# Side-chain chemistry at a nanobody interface with FosX

The surface that the binder covers on FosX, a fosfomycin resistance protein from Listeria innocua serovar 6a, is largely helical and strongly acidic, with short loops along its margin. The binder is a nanobody, and both chains are numbered sequentially, without an antibody numbering scheme. All structures, and all verdicts on whether a mutation helps or harms binding, come from computation rather than measurement.

Target sequence: MISGLSHITLIVKDLNKTTTFLEEIFDAEEIYSSGDDTFSLSKEKFFLIAGLWICIMEGESLQERTYNHIAFQIQAEEMDEYIERIKSLGMEIKPERSRVKGEGRSVYFYDYDNHLFELHAGTLEERLKRYHK

Starting nanobody: QVQLQESGGGLVQPGGSLRLSCAASGFAINEIRMSWVRQAPGEGREWVSSILAKSGATYYADSVKGRFTIARDNVKNTLYLLMDSLKSDDTAVYYCARYARTSNGYTTSYWGQGTQVTVSS

Folding the sequences together gives this model.
Amino acid sequence: MISGLSHITLIVKDLNKTTTFLEEIFDAEEIYSSGDDTFSLSKEKFFLIAGLWICIMEGESLQERTYNHIAFQIQAEEMDEYIERIKSLGMEIKPERSRVKGEGRSVYFYDYDNHLFELHAGTLEERLKRYHK
Amino acid sequence: QVQLQESGGGLVQPGGSLRLSCAASGFAINEIRMSWVRQAPGEGREWVSSILAKSGATYYADSVKGRFTIARDNVKNTLYLLMDSLKSDDTAVYYCARYARTSNGYTTSYWGQGTQVTVSS
């Protein structure tokens, strides 16, 4: 039986730059760095974001931007703070789309390697109530 | 048990300055992100500023950027908000806040009783 999500791996060009991105925006906690160890094919680091294991590995950026993304949940009252954190790193926030009642607020932004992230102030239950009403 | 006690508010003229303090107990002030939030009469809560736990990086709402400074003193376990160039729009009750996550993924918030700041000529 699947017991949950174990981790997500992202390939990034610059581990140190992505470390700052994860720490400053997502309050990520670095728990491991390979340094020059040979346990993996490339240098890597492990982080915890709200208990979720995120691995970053040194490699080539995605060549194109797509809508594939990772969404993290936040409280609505924290949204303006997170927006300022994203802006302070020079990241471009995609324009907010119109909101349907009950959908909650979201912000979308790319990292340095064309990975799309979302911060969402809402729940699955709230979203499904809107769709099934 | 977590407790937060705000102080230092008062009546001040436009262009004036105040320093707010938030005494924390039950946790170390630098172990978690700390925030200032304000609420004007009849309005919702507005985020003002935050300081991150590990990096100590500071962030400010556009409405206060360049005028307010967040700081912490880890020895006194106290959070500060230095407010300069105060405007009438800054009139509000100011709260310090911390947010924690439960094992079930829910977020809980801790904040004090607040301190009133009134900017009036």
């Amino acid at each position: 039986m699947i017991s949950g999500l174990s981790h997500i791996t992202l390939i990034v060009k610059d581990l140190n730059k992505t470390t700052t991105f994860l720490e400053e925006i997502f309050d990520a906690e670095e728990i491991y760095s390979s340094g020059d160890d040979t346990f993996s094919l490339s240098k890597e680091k492990f982080f915890l974001i709200a208990g979720l294991w995120i691995c970053i590995m040194e490699g080539e950026s995605l060549q194109e931007r797509t809508y594939n993304h990772i969404a993290f949940q936040i409280q609505a009252e924290e949204m303006d703070e997170y927006i300022e954190r994203i802006k302070s790193l020079g990241m471009e926030i995609k324009p907010e789309r119109s909101r349907v009642k009950g959908e909650g607020r979201s912000v979308y932004f790319y990292d340095y390697d064309n990975h799309l992230f979302e911060l969402h102030a809402g729940t699955l239950e709230e979203r499904l109530k809107r769709y099934h009403k | 048990q977590v407790q937060l006690q705000e102080s230092g508010g008062g009546l001040v003229q436009p262009g004036g300055s105040l320093r707010l303090s938030c005494a924390a107990s039950g946790f170390a002030i630098n172990e978690i992100r700390m925030s200032w939030v304000r609420q004007a009469p009849g309005e919702g809560r507005e985020w003002v500023s935050s300081i991150l736990a590990k990096s100590g990086a500071t962030y400010y709402a556009d409405s206060v950027k360049g005028r307010f400074t967040i700081a912490r003193d880890n020895v006194k376990n106290t959070l500060y908000l230095l407010m300069d160039s105060l405007k009438s729009d800054d009139t509000a009750v100011y709260y310090c806040a911390r947010y924690a996550r439960t094992s079930n993924g829910y977020t809980t918030s801790y904040w004090g009783q607040g301190t009133q700041v009134t900017v009036s000529s």

In the starting model, R33 of the binder's CDR1 forms salt bridges with target D27, E78 and E81. CDR2 lies against target E23 and E24 and the helix bearing E84 and R85, while CDR3 reaches target A50, Q75, E77 and E78. Each trial mutates the current lead, meaning the best nanobody so far, and is compared with it.

## CDR1 and CDR2 against the acidic helices

In trial 1, L52D and R101V together leave the nanobody a far weaker predicted binder. Binder L52 originally rests against target E24, and binder R101 against target A50, but the mutant cannot be placed reliably. An aspartate beside E24 and the loss of a positive charge could both be unfavorable on an acidic surface, and their contributions cannot be separated.

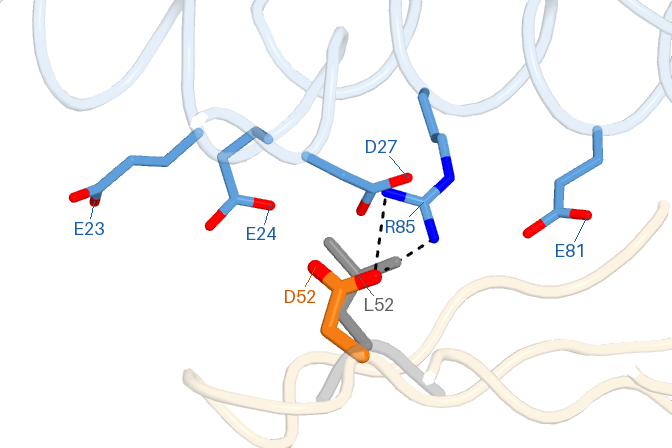
L52D among target E23, E24, D27, E81 and R85, with the old side chain in gray, the new one in orange and target residues in blue. Each close-up shows one of several predicted models, with close polar atoms joined by dashes; the text counts only contacts that most of the models share.

As a result of R33Y in trial 2, much of the predicted affinity is lost. Besides its salt bridges, the binder's arginine makes a hydrogen bond to target Y82; with tyrosine, no convincing binding mode emerges. A neutral ring presumably cannot replace a cation held among carboxylates.

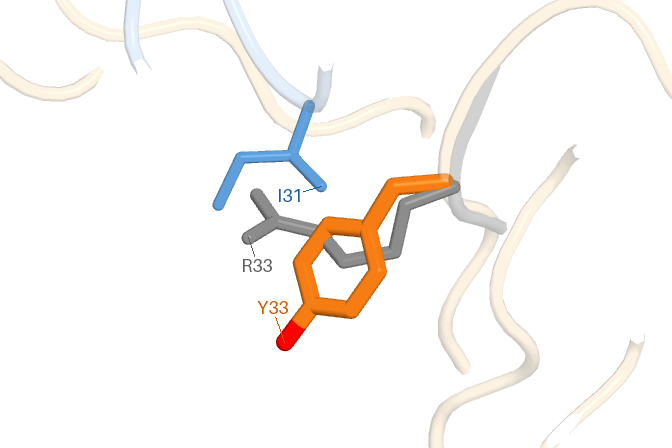
R33Y near target I31, with the old binder superimposed on the new pose.

Per the model, binding after L52K in trial 3 moves neither up nor down appreciably. Where leucine only packs, the lysine forms salt bridges with target E24 and D27 and hydrogen bonds to the backbone of target E23 and E24. However, it sits near the like charge of target R85, and binder R33, K54 and S55 lose their links to target D27, E23 and E24, respectively. The lysine seems mainly to take over its neighbors' partners.

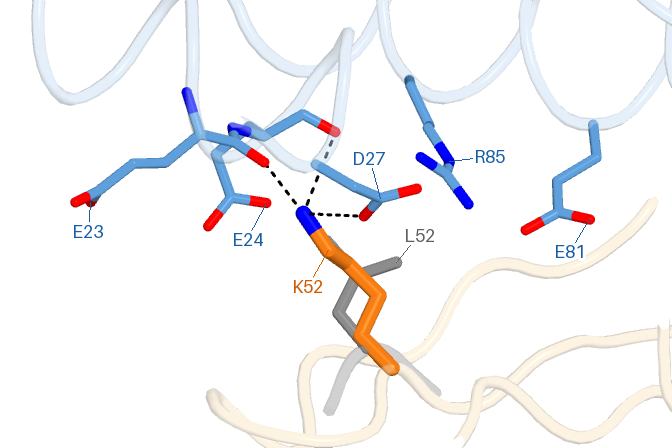
L52K with target E23, E24, D27, E81 and R85.

The effect of L52G on computed binding, in trial 4, is negative. Packing against target E24 disappears and the binder shifts, so that its R33 gives up the salt bridges to target E78 and E81 for contacts with target E24, D27 and R85. Since leucine and lysine both serve, a sizeable side chain here may keep the binder in register.

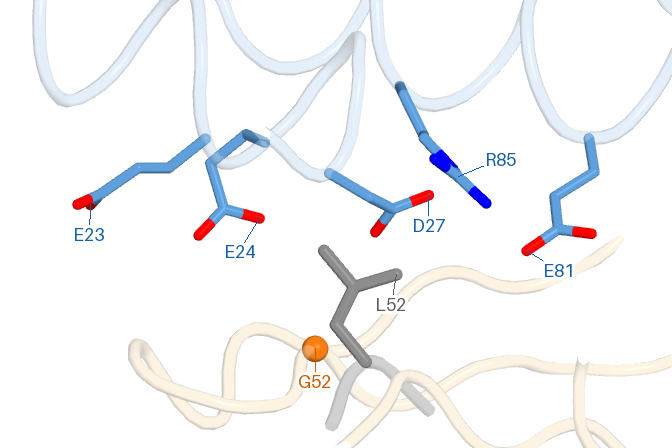
L52G with target E23, E24, D27, E81 and R85.

## Along the target helix from E77 to S88

In trial 5, S109V leaves the nanobody an about equally good binder in the prediction. A glancing contact with target E77 gives way to an equally faint one with target Q75. Binder Y106 gains packing on target Q73, while binder T107 loses target Q75 and binder K54 loses its salt bridge to target E23. Position 109 appears peripheral.

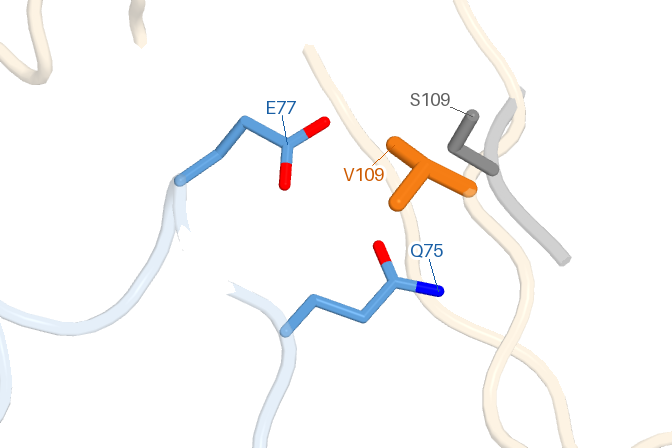
S109V beside target Q75 and E77.

With Y59Q in trial 6, modelled affinity falls steeply. The binder's tyrosine lies across target E84, R85 and S88 and hydrogen-bonds to target E24, whereas the glutamine variant has no dependable pose. Glutamine can also make hydrogen bonds, so the ring's breadth and reach are probably what is missed.

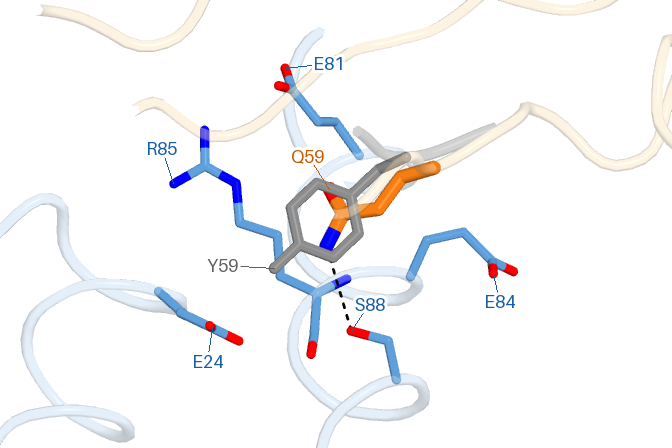
Y59Q with target E24, E81, E84, R85 and S88.

After Y99H in trial 7, computed binding stays roughly level with the current lead. Tyrosine packs against target E77 and E78; histidine keeps only E78 but adds a hydrogen bond to it. Binder R33 and L52 gain some packing, while binder K54 and T107 lose their contacts with target E23 and Q75. The gains and losses plausibly cancel.

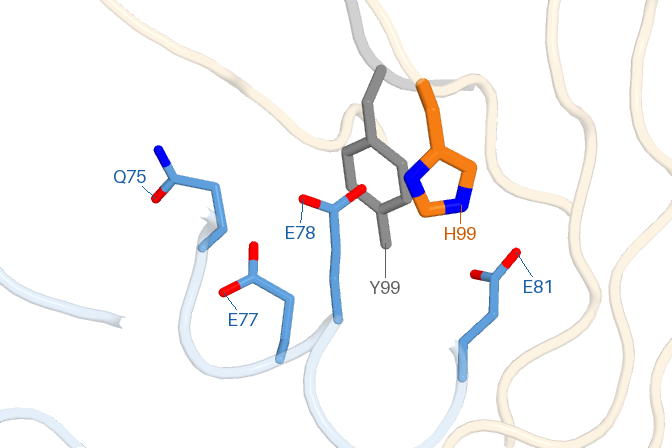
Y99H with target Q75, E77, E78 and E81.

## The rim of the interface and the approach to target E81

The predicted effect of K54D with R101F, in trial 8, is strongly negative. Beforehand, binder K54 pairs with target E23 and binder R101 touches target A50; afterwards, the complex is too uncertain to interpret. An aspartate facing E23 would be repelled, although this trial alone cannot assign the loss to either mutation.

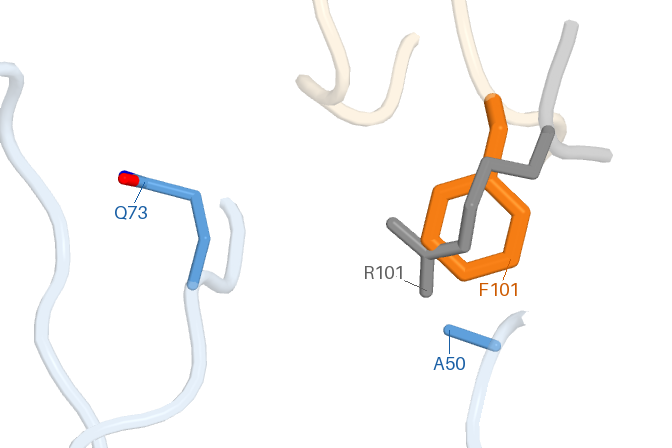
R101F with target A50 and Q73.

In trial 9, T107S makes the nanobody a slightly stronger predicted binder, and this variant replaces the starting design as the current lead. Both threonine and serine lie against target Q75, so the contacts do not explain the small benefit of removing a methyl group.

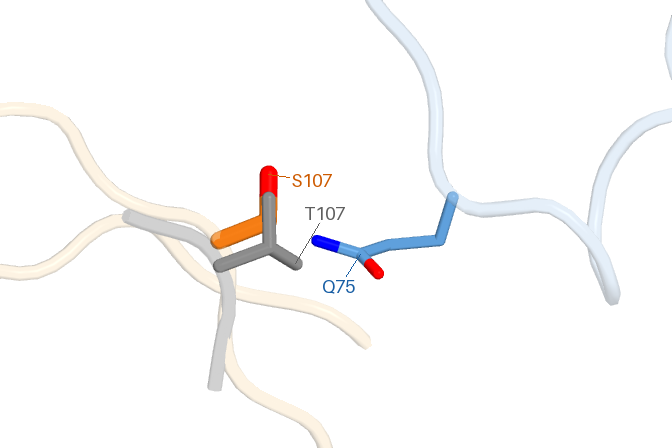
T107S beside target Q75.

As a result of Y106S in trial 10, a little more predicted affinity is gained, and the current lead now carries S106 and S107. Neither side chain at position 106 touches the target consistently. Binder Y99 recovers the packing against target E77 seen in the starting model, which suggests an indirect effect on how CDR3 settles.

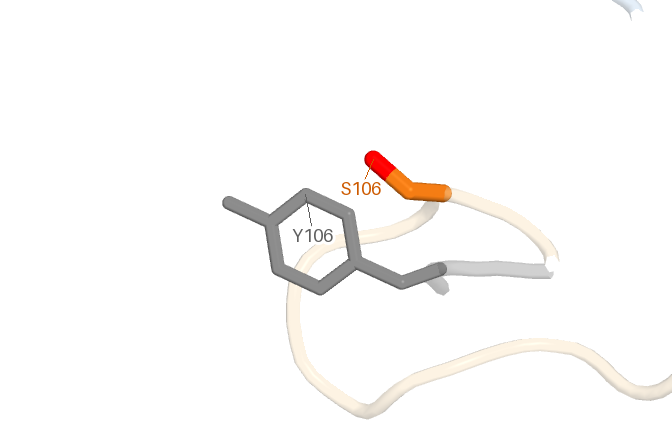
Y106S, with no target residue near enough to be drawn.

Per the model, binding after S35Q in trial 11 moves downward. The serine only grazes target E81, whereas glutamine hydrogen-bonds to it, but binder Y99 loses its contact with target E77. The longer side chain may crowd a glutamate already engaged by binder R33, W47 and S50, costing more than the new bond returns.

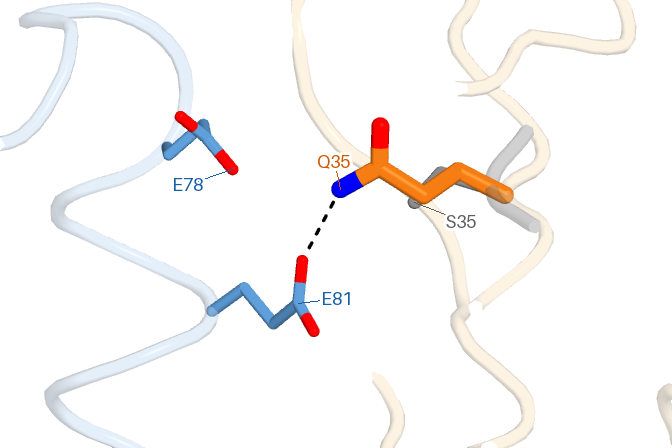
S35Q with target E78 and E81.

The effect of R101F alone, in trial 12, is computed to be about neutral. Phenylalanine rests on target A50 as arginine does, a contact that needs no charge. This points to K54D as the likely cause of the loss in trial 8, although the lead has changed a little since then.

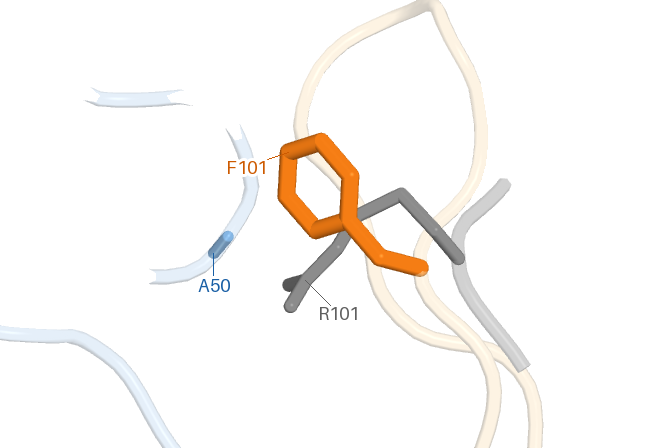
R101F beside target A50.

In trial 13, the reversion S107T leaves predicted binding about as good as before. In the current lead, binder S107 hydrogen-bonds to target Q75, with a backbone bond among its links, and threonine substitutes simple packing. Serine is retained, but its earlier advantage appears marginal or dependent on context.

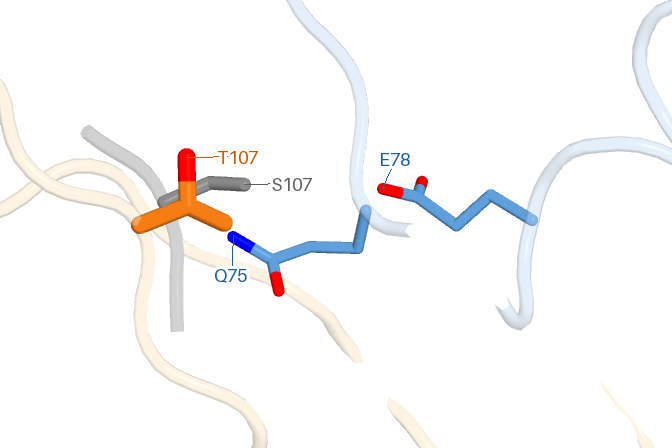
S107T with target Q75 and E78.

## The central contacts and their flanking loops

With Y59V and S109Y in trial 14, modelled affinity is lost. Valine still contacts target E84 and R85, but lacks the tyrosine's packing on target S88 and hydrogen bond to target E24. The new binder Y109 packs against and hydrogen-bonds to target E78, while binder Y99 loses target E77 and E78. Binder R33 also loses its bond to target Y82, and added packing elsewhere does not compensate. Trial 6 makes Y59V suspect, but competition between the CDR3 tyrosines may contribute.

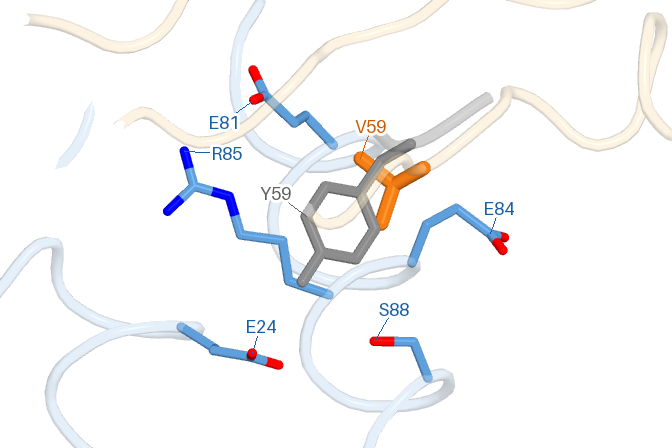
Y59V with target E24, E81, E84, R85 and S88.

After I29S and R33K in trial 15, computed binding drops below the current lead. Binder position 29 has no lasting target contact in either form. The nanobody adopts a different pose, in which K33 leaves the arginine's site at target E78, E81 and Y82 to pair with target D36 and bond to the backbone of target I31. Lysine may fix the pose less firmly than arginine's broad guanidinium group, though neither mutation is isolated here.

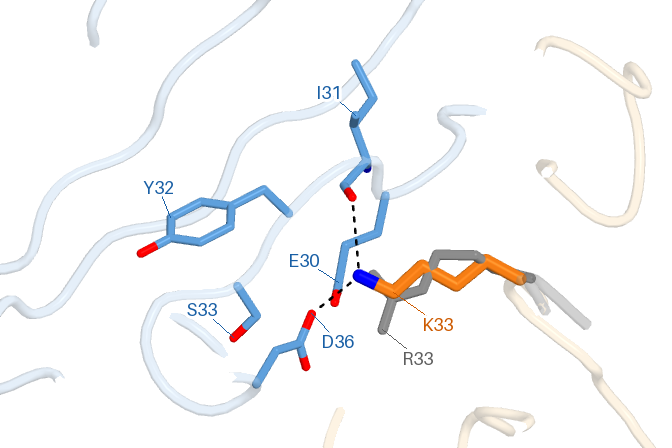
R33K with target E30, I31, Y32, S33 and D36, the old binder being overlaid on the new pose.

The predicted effect of Y99H, repeated on the current lead in trial 16, is negative. Histidine again trades packing on target E77 for a hydrogen bond to target E78. Binder R101 moves from target A50 to a salt bridge with target E29, and binder R33 and K65 gain packing. These contacts do not readily explain the difference from trial 7; the loop bearing S106 and S107 may depend more on the tyrosine.

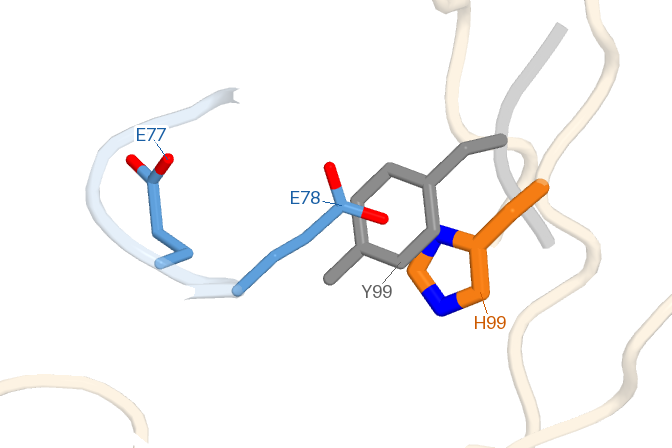
Y99H beside target E77 and E78.

In trial 17, R33K with S107T leaves the nanobody an about equally good binder in the model. Lysine keeps the salt bridges to target E78 and E81, though not the hydrogen bond to target Y82, and threonine packs against target Q75 in place of hydrogen bonding. Binder L52 moves from target E24 to R85, and binder S55 and R101 lose target E24 and A50. Lysine can thus apparently supply the required charge, and the loss in trial 15 seems to depend on the combination.

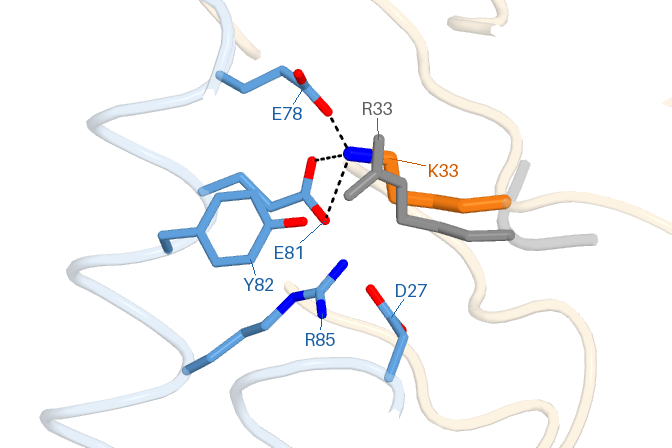
R33K with target D27, E78, E81, Y82 and R85.

As a result of I29S and S107T in trial 18, predicted affinity is gained, and the variant becomes the current lead. Binder residue 29 still makes no persistent contact, and T107 lets go of target Q75. Instead, binder I32 settles against target D27, and binder R101 leaves target A50 to hydrogen-bond with the backbone of target D27 and A28. Binder Y99 releases target E77 and E78. Because S107T alone is neutral in trial 13, I29S probably drives the gain, at least alongside T107, perhaps by letting CDR1 and CDR3 rearrange.

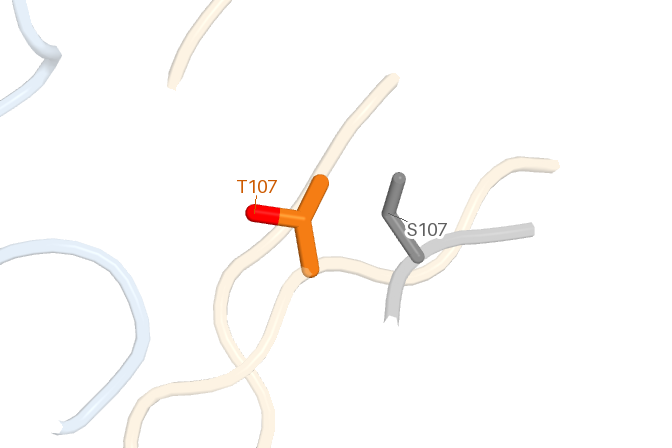
S107T, with the old binder superimposed on the new pose and no target residue near enough to be drawn.

## What the FosX surface asks of a binder

The design from trial 18 is the best overall. It differs from the start only by I29S and Y106S, since position 107 has returned to threonine. Its predicted binding is far better than that of the starting nanobody, and its interface is modelled with moderate confidence.

Final nanobody: QVQLQESGGGLVQPGGSLRLSCAASGFASNEIRMSWVRQAPGEGREWVSSILAKSGATYYADSVKGRFTIARDNVKNTLYLLMDSLKSDDTAVYYCARYARTSNGSTTSYWGQGTQVTVSS

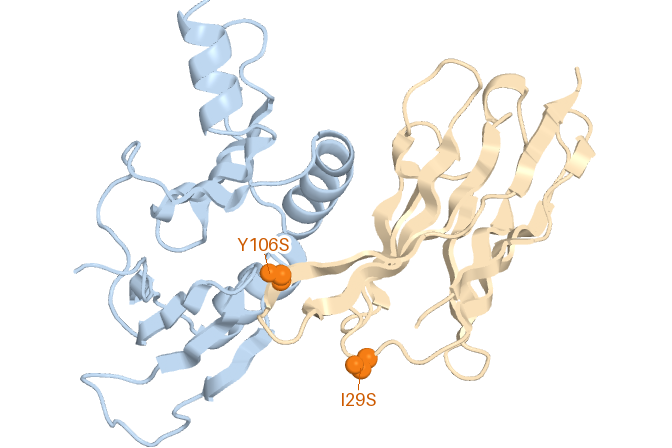
The final complex, with the target in pale blue, the binder in pale orange and the side chains that differ from the start as orange spheres.

The predictions favor a cation at binder position 33, facing target E78 and E81, with arginine more dependable than lysine. They also favor tyrosine at binder position 59, spanning target E24, E84 and R85, and a sizeable side chain such as leucine or lysine at 52. Binder W47, S50, K54, S55 and K65 complete the contacts with the acidic helices, although of these only K54 is probed. At the rim of the final model, binder I32, R101 and G105 engage target residues 27 to 29 and G51.

The changes to avoid, on this evidence, are removing the charge at binder position 33, the ring at 59 or the side chain at 52, and enlarging S35 to glutamine. Histidine at 99 offers no predicted advantage over tyrosine. Acidic residues at 52 and 54 also look unfavorable, though each appears only in a double mutant. The lasting predicted gains accompany serine at 29 and 106, neither in steady contact with FosX, so the models favor preserving the central contacts while adjusting the loops around them.